# Mutations in a minibinder against a bacterial PsbP C-terminal domain-containing protein

Target sequence: MQKKTVLLILFFVLSLQPLYSQNPQWEKHTFENYEFEFKTPSNWNVTINDRASQIYVECYSPDNQIYFFITSAENEKKSSPDIVLSYLKVTYENCEFIREETKKINNVDFVFSSGINRMSEIQTYIKLGVGKHKDRIYMIDSGYSEVNSEDADDLLNDIINSVKAIH

Starting binder, 64 residues: MTVAQLLGEASRVAVFAELNAPNDGEETVEAAKRILKKVVRKLRNGEITLEEALAEAKEELSKL

In silico complex, binder last:
Amino acid sequence: MQKKTVLLILFFVLSLQPLYSQNPQWEKHTFENYEFEFKTPSNWNVTINDRASQIYVECYSPDNQIYFFITSAENEKKSSPDIVLSYLKVTYENCEFIREETKKINNVDFVFSSGINRMSEIQTYIKLGVGKHKDRIYMIDSGYSEVNSEDADDLLNDIINSVKAIH
Amino acid sequence: MTVAQLLGEASRVAVFAELNAPNDGEETVEAAKRILKKVVRKLRNGEITLEEALAEAKEELSKL
């Protein structure tokens, strides 16, 4: 094989390399039309459902053991976060909610309710949140299986703490 | 369908209810929660699809 031919092939391959870059640990997700952002590990599966006046984002860890769902919509009814949170709790009919918390995360005022959902032999830890910033409401539905509870809780909290309203 | 996916569908119904349900009057709010609980149970039991659940929630909540 001629040296010039090998060199050209190598140069061409190198010039076509995608950047295997490079911040493989965390990825920012920005939703300008809905005025918010958050971050996940870069290897998570993210599905976006945009339905005109609201967006629903579903995020799953690679092993499907941790999930983080967030939606944002205009708060036309001026609903209180506590009432909205009570509607989210309906989805967890067999959940024992054991911890309530009010927390400002970046520029969004959240109320959270956390509990243990016993749908099967394996427990699931659930964290529901409702945030308000200006005329928008943010709803978080998140959780993880008991099998990975220690690391999963820290990871989920890091995702939740990354939520930020964009004005 | 995983447990997490099924929970995501139920959460969409709850989000829809917030946008369409009353936000005052304790009795009316409790009635809305009862409607949502029924619809979510049907969805989880496979009795209805997500689209059917959203339609049922919209119809029942509009009567409040």
């Amino acid at each position: 094989m001629q040296k010039k031919t090998v060199l050209l092939i190598l140069f061409f391959v190198l010039s076509l390399q995608p950047l295997y870059s490079q911040n493989p640990q965390w990825e920012k997700h920005t939703f300008e039309n809905y005025e918010f952002e958050f971050k996940t590990p870069s290897n998570w599966n993210v599905t976006i459902n945009d339905r005109a006046s609201q967006i629903y984002v579903e995020c799953y860890s690679p092993d499907n053991q941790i999930y983080f769902f967030i939606t944002s919509a205009e708060n036309e009814k001026k609903s209180s976060p506590d009432i909205v949170l009570s509607y989210l709790k309906v989805t967890y009919e067999n959940c024992e909610f054991i911890r309530e918390e009010t927390k400002k995360i970046n520029n969004v005022d959240f109320v959270f309710s956390s509990g243990i959902n016993r749908m099967s032999e394996i427990q699931t830890y659930i964290k529901l949140g409702v945030g308000k910033h200006k005329d928008r409401i943010y709803m978080i539905d998140s959780g993880y299986s008991e099998v990975n509870s220690e690391d999963a809780d820290d990871l989920l909290n890091d995702i939740i703490n990354s939520v930020k309203a964009i004005h | 369908m995983t447990v997490a996916q099924l929970l995501g569908e139920a959460s969409r119904v709850a989000v829809f209810a917030e946008l369409n349900a009353p936000n005052d009057g304790e009795e009316t709010v409790e009635a809305a929660k009862r409607i949502l609980k029924k619809v979510v149970r049907k969805l989880r039991n496979g009795e209805i699809t997500l689209e059917e659940a959203l339609a049922e929630a919209k119809e029942e909540l509009s009567k409040l």

All structures and binding changes reported here were computed, and none was observed in an experiment.

## 1. Ala4Gln and Asn23Asp

Per the model, Ala4Gln with Asn23Asp probably impaired recognition of the target, and the starting binder remained the working design. Ala4, in binder helix 1, had rested against target Tyr60 and Tyr67, while the loop residue Asn23 had hydrogen-bonded to the target's Lys77 backbone. The variant could not be placed reliably. Glutamine may have crowded the tyrosines, or aspartate may have missed asparagine's hydrogen-bond donor.

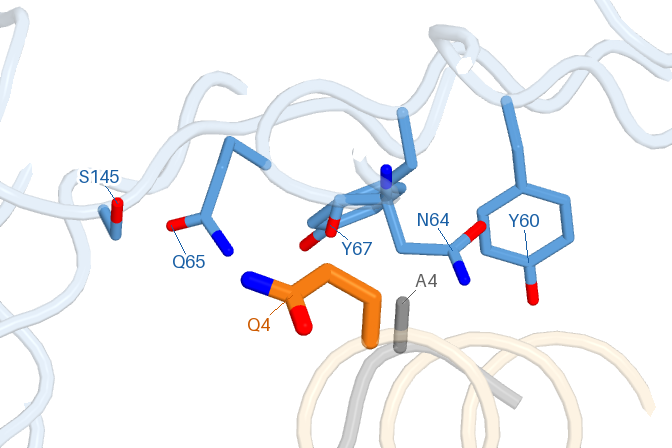
Ala4Gln near target Tyr60, Asn64 and Tyr67, with the old side chain gray, the new one orange and target residues blue. Each close-up shows one of several predicted models, with close polar atoms joined by dashes; the description keeps to bonds found in a majority of the models.

## 2. Ala21Ile and Val29Phe

After Ala21Ile and Val29Phe, predicted affinity was lower, and the pair was dropped. Ala21 in the binder's loop and Val29 in helix 2 had both touched Tyr87 on a target helix. Enlarging them together may have crowded that ring, although no dependable complex emerged to show it.

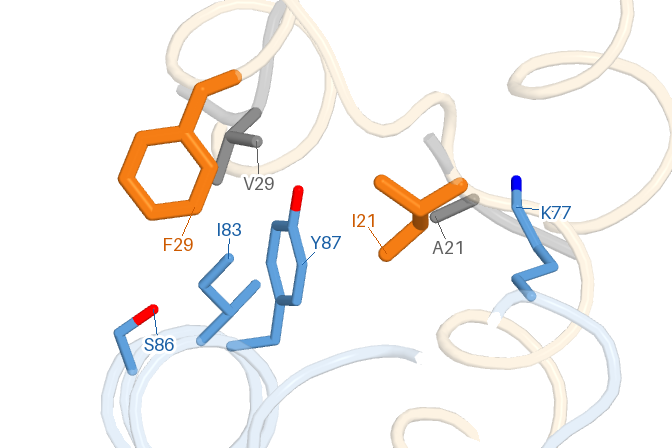
Ala21Ile and Val29Phe beside target Lys77, Ile83 and Tyr87.

## 3. Pro22Trp and Ala32Trp

With Pro22Trp and Ala32Trp, modelled binding deteriorated sharply, and neither was kept. The loop backbone at Pro22 had hydrogen-bonded to target Tyr87, and Ala32 in helix 2 had lain against the same residue. The variant's position was unresolved. Two tryptophans plausibly exceeded the available space, and losing proline may have loosened the loop.

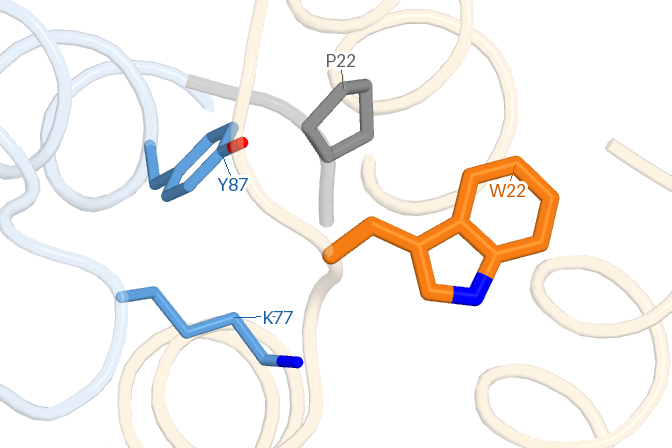
Pro22Trp with target Lys77 and Tyr87.

## 4. Ala10Gly and Ala14Glu

Modelled with the target, the Ala10Gly/Ala14Glu variant was seemingly no different as a binder and was not adopted. In helix 1, glycine gave up Ala10's contact with target Thr91. Glu14 retained alanine's contact with target Leu88 and hydrogen-bonded to Thr91, but brought negative charge near target Asp141. The gains and costs may have cancelled.

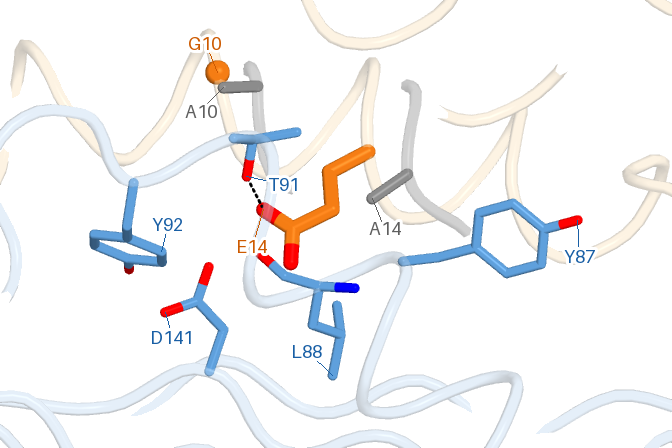
Ala10Gly and Ala14Glu near target Leu88, Thr91 and Asp141.

## 5. Leu7Phe and Asn20Ser

The Leu7Phe/Asn20Ser variant was predicted to bind far less tightly than the working design and was discarded. In helix 1, Leu7 had nestled against target Tyr67 and Tyr92, whereas Asn20 had only grazed target Lys77. No trustworthy arrangement was found. The old contacts did not explain the loss, since phenylalanine would ordinarily suit aromatic neighbours.

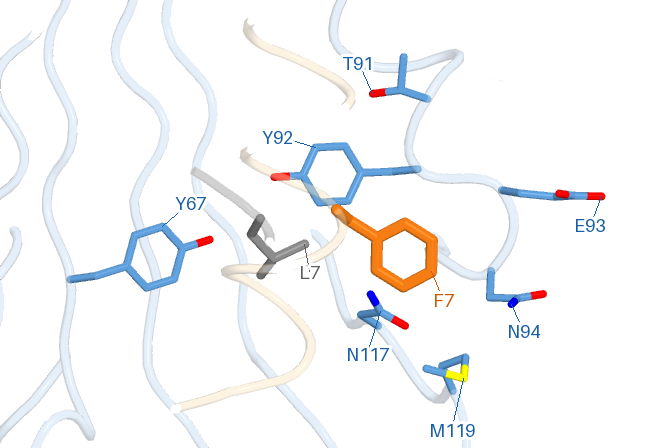
Leu7Phe among target Tyr67, Tyr92, Asn117 and Met119.

## 6. Ser11Lys, Lys33Ser and Arg44Ser

There was reason to expect that Ser11Lys, Lys33Ser and Arg44Ser together made binding much weaker, so the working design stood. Ser11 in helix 1 had hydrogen-bonded to target Asp141. From helix 2, Lys33 had lain along target Ser86, Tyr87 and Val90, and Arg44 had bonded to the target's Thr91 backbone. The new interface was indeterminate. Serine probably could not match the reach of those long side chains, and Lys11 may have been hard to bury despite the nearby acid.

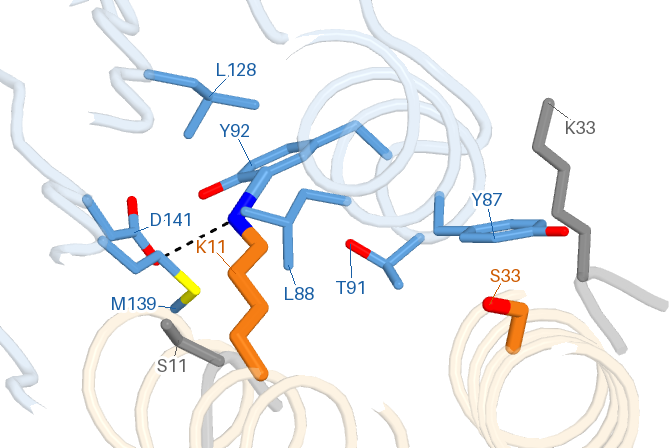
Ser11Lys and Lys33Ser with target Tyr87, Leu88, Met139 and Asp141.

## 7. Asn23Lys, Val29Met and Lys37Phe

Per the model, Asn23Lys, Val29Met and Lys37Phe probably impaired recognition, and they were set aside. Binder Asn23 had bonded to the target's Lys77 backbone, while Val29 and Lys37 had touched target Tyr87 and Val90, respectively. The variant had no well-defined placement. Repulsion between Lys23 and target Lys77 was one possible cause, and added bulk on helix 2 another.

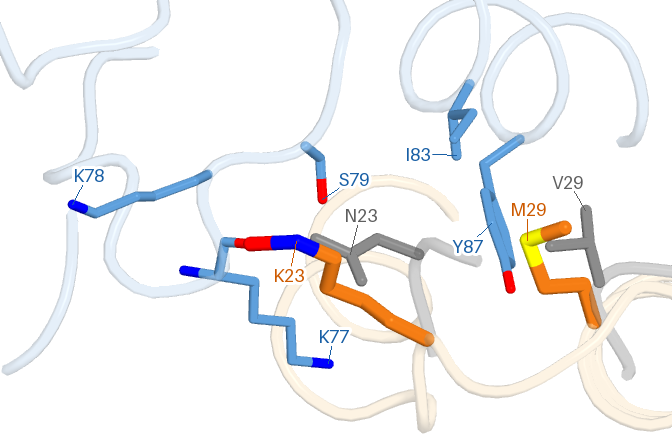
Asn23Lys and Val29Met near target Lys77, Lys78 and Tyr87.

## 8. Leu19Tyr, Ala21Ser and Lys37Glu

After Leu19Tyr, Ala21Ser and Lys37Glu, computed affinity was much lower, and none was retained. Leu19, late in helix 1, had touched target Ala73, and its backbone and that of Ala21 had bonded to target Lys77. Lys37 had met target Val90. Tyrosine may have been too bulky at position 19, but the uncertain structure left the cause open.

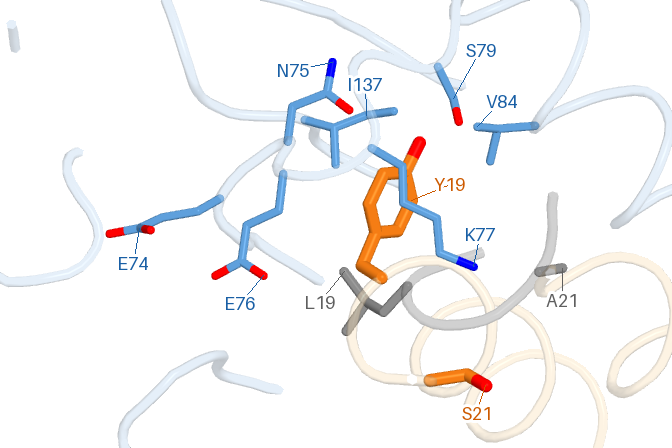
Leu19Tyr and Ala21Ser near target Glu74, Lys77 and Val84.

## 9. Gln5Glu, Arg12Gln and Glu18His

With Gln5Glu, Arg12Gln and Glu18His, all in helix 1, predicted binding improved greatly, and this variant became the working design. Glu5 preserved glutamine's contact with target Tyr60. Arg12 had formed a salt bridge with target Glu58 but sat close to the like-charged target Arg51. Neutral Gln12 hydrogen-bonded to Arg51 instead and stayed against target Tyr56.

His18 exchanged glutamate's bond to target Ser79 for bonds to target Glu74 and Lys77, kept the Val84 contact and reached Tyr87 and Ile137. In the binder's loop, Asp24 engaged target Lys77 and Ser79 as Asn23 lost its backbone bond. Relieved repulsion and fuller packing were plausible contributors, though no mutation was tested alone.

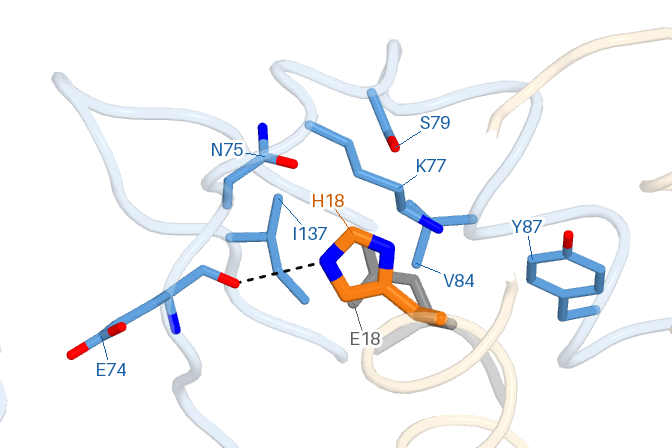
Glu18His among target Glu74, Lys77, Val84, Tyr87 and Ile137.

## 10. Leu7Tyr and Arg44Leu

The modelled Leu7Tyr/Arg44Leu variant was seemingly a stronger binder, and both mutations were carried forward. Leu7 had been touching target Tyr92 and Met119. Tyrosine stayed against Tyr92 and added a hydrogen bond to target Asn117, suggesting that a ring with a polar tip suited the site. Leu44 surrendered arginine's bond to the target's Thr91 backbone and its Met119 contact, so that bond appeared dispensable. Tyrosine's success also argued against ring size as the cause of the loss in variant 5.

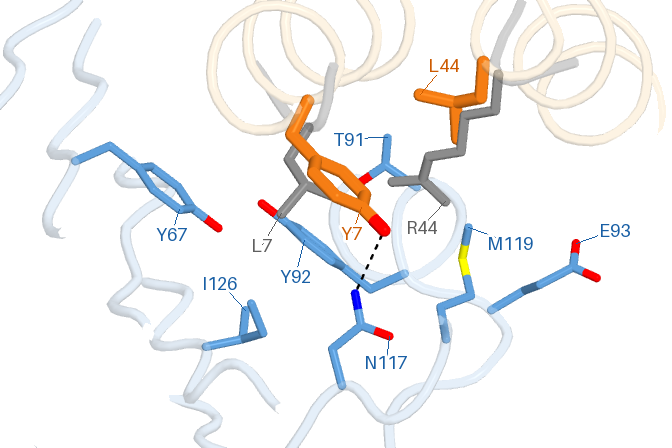
Leu7Tyr and Arg44Leu near target Thr91, Tyr92, Asn117 and Met119.

## 11. Leu50Ile and Glu51Phe

The Leu50Ile/Glu51Phe variant was predicted to bind about as tightly as the working design, which was retained. From binder helix 3, Leu50 had touched target Arg51 and Glu51 had formed a salt bridge with it. Ile50 made no consistent contact and Phe51 only brushed the arginine, suggesting that these interactions contributed little.

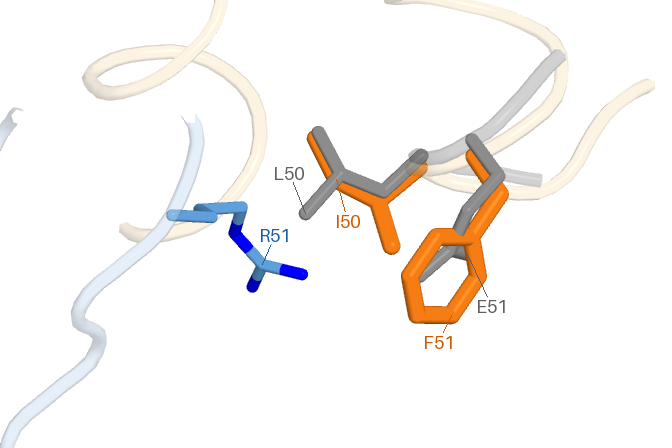
Leu50Ile and Glu51Phe beside target Arg51.

## 12. Glu5Leu, Ala14Lys and Leu19Tyr

There was reason to expect that Glu5Leu, Ala14Lys and Leu19Tyr made binding far weaker, and they were rejected. The original helix 1 residues had touched target Tyr60, Leu88 and Ala73, respectively, and the new contacts could not be established. Lysine may have fitted poorly beside Leu88, although glutamate had been accommodated there. Leu19Tyr again accompanied a large predicted loss, but was never isolated.

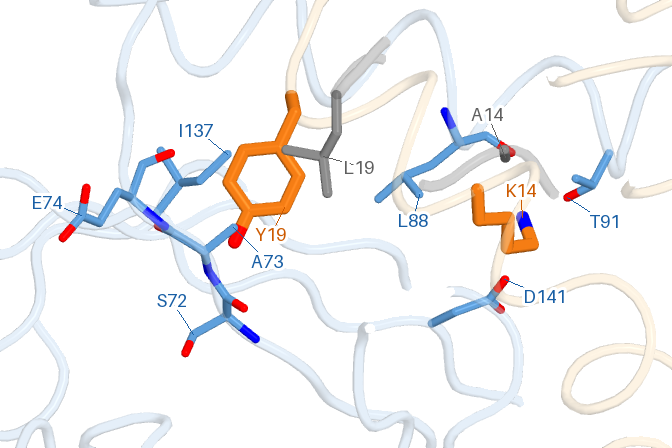
Ala14Lys and Leu19Tyr, superimposed on the earlier design's pose, near target Ala73, Leu88 and Asp141.

## 13. Tyr7Trp and Gln12Asn

Per the model, Tyr7Trp with Gln12Asn probably left recognition intact, and the pair was not adopted. Trp7 lost the bond to target Asn117 but touched Tyr67 as well as Tyr92. The shorter Asn12 stayed against target Tyr56 and bonded to Gln54 in place of Glu58. Both positions appeared to accept a related side chain that found alternative partners.

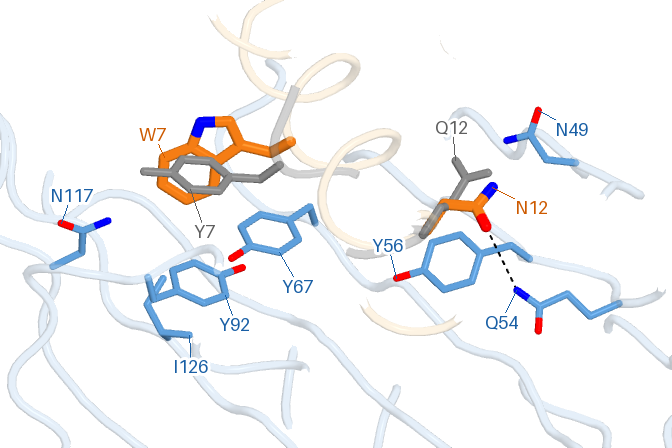
Tyr7Trp and Gln12Asn with target Gln54, Tyr56, Tyr67 and Tyr92.

## 14. Ser11Tyr and Leu19Gln

After Ser11Tyr and Leu19Gln, predicted affinity was higher, and both entered the working design. Ser11 had hydrogen-bonded to target Tyr56 and Asp141. Tyr11 lay against those residues and Phe69, Ile70 and Leu88, and bonded to the target backbone at Thr71 and Met139. Gln19 exchanged leucine's packing against target Ala73 for glancing contacts. The gain plausibly came from tyrosine filling a largely hydrophobic space while satisfying its hydroxyl, though the two mutations were not separated.

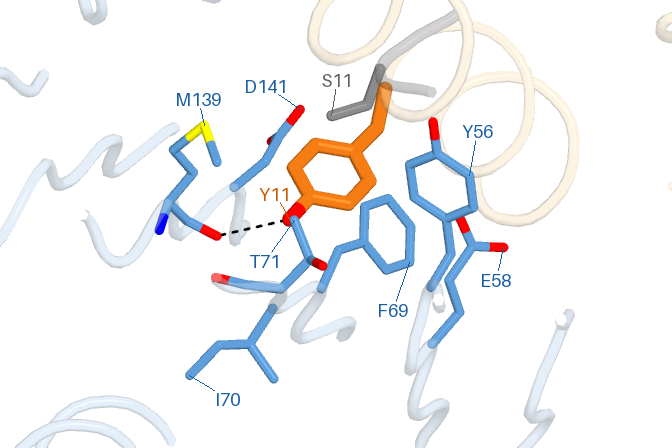
Ser11Tyr among target Tyr56, Phe69, Thr71, Met139 and Asp141.

## 15. Glu9Lys and Val40Thr

With Glu9Lys and Val40Thr, computed binding was essentially unchanged, and neither was kept. Position 9 in helix 1 only skimmed target Glu58 with either charge. In helix 2, Thr40 had a looser contact with target Thr91 than valine had. Both positions appeared peripheral.

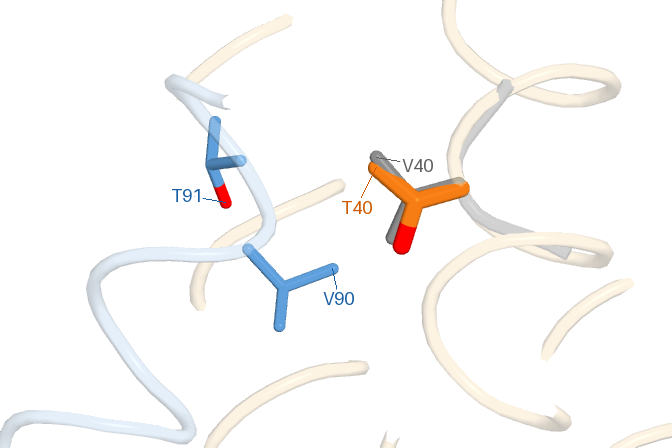
Val40Thr beside target Val90 and Thr91.

## 16. Ala4Ser and Ala21Val

The modelled Ala4Ser/Ala21Val variant seemed no different as a binder, so the working design stood. Ser4 preserved the contacts with target Tyr60 and Tyr67 and added a bond to the target's Asn64 backbone, without evident benefit. Val21 kept the loop's bond to target Lys77, which used the binder's backbone. Modest enlargement thus appeared tolerable at both sites.

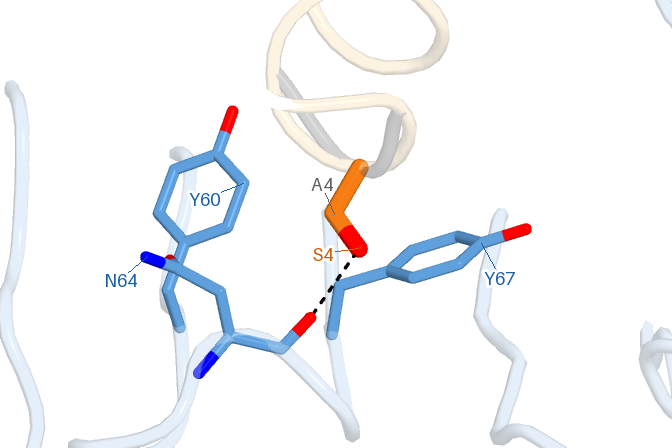
Ala4Ser near target Tyr60, Asn64 and Tyr67.

## 17. Phe16Met and Asp24Leu

The Phe16Met/Asp24Leu variant was expected to bind about as tightly as the working design and was not adopted. Either residue at position 16 in helix 1 made only marginal contact with target Tyr56. In the loop, Leu24 lost aspartate's salt bridge to target Lys77 and its contacts with Ser79 and Ile83. Compensation may have come from binder His18 touching Ser79 and the Gln19 backbone bonding to Lys77.

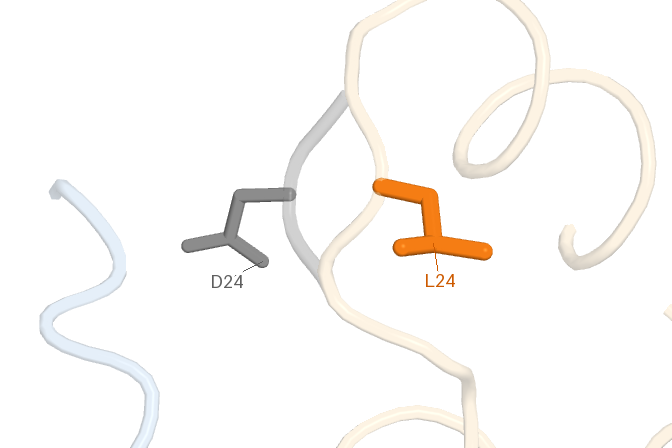
Asp24Leu, with the old binder superimposed on the new pose and no target residue near enough to draw.

## Final design and interface preferences

Variant 14 was the best design, predicted to bind far better than the starting binder and with a confidently modelled interface. It carried Gln5Glu, Leu7Tyr, Ser11Tyr, Arg12Gln, Glu18His, Leu19Gln and Arg44Leu.

Final sequence: MTVAELYGEAYQVAVFAHQNAPNDGEETVEAAKRILKKVVRKLLNGEITLEEALAEAKEELSKL

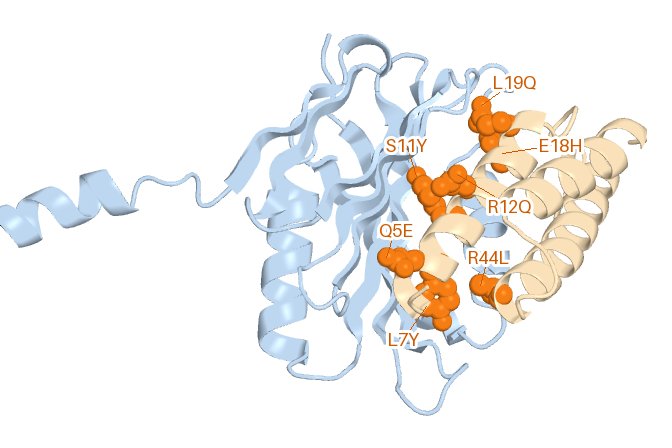
The final complex, with the target pale blue, the binder pale orange and side chains that differ from the start as orange spheres.

The predictions favored an interface carried mainly by binder helix 1. Position 11 suited tyrosine, with its ring against the target's strands and hydrogen bonds to their backbone. Position 7 suited tyrosine or tryptophan beside target Tyr67 and Tyr92. Position 12 suited a neutral amide near target Tyr56, Arg51 and Glu58, and position 18 suited histidine against target Val84 and Tyr87. Small residues at 4 and 14, with valine at 15, completed this face.

Helix 2 covered target Tyr87 and Val90 with compact Val29 and Ala32 and longer Lys33, Leu36 and Lys37, and every variant that altered this group fared worse. Salt bridges from binder positions 24 and 51 appeared optional. The predictions argued against added bulk around target Tyr87, tyrosine at binder position 19, and lysine at 11, 14 or 23, although each of these cautions rested on mutations made in combination.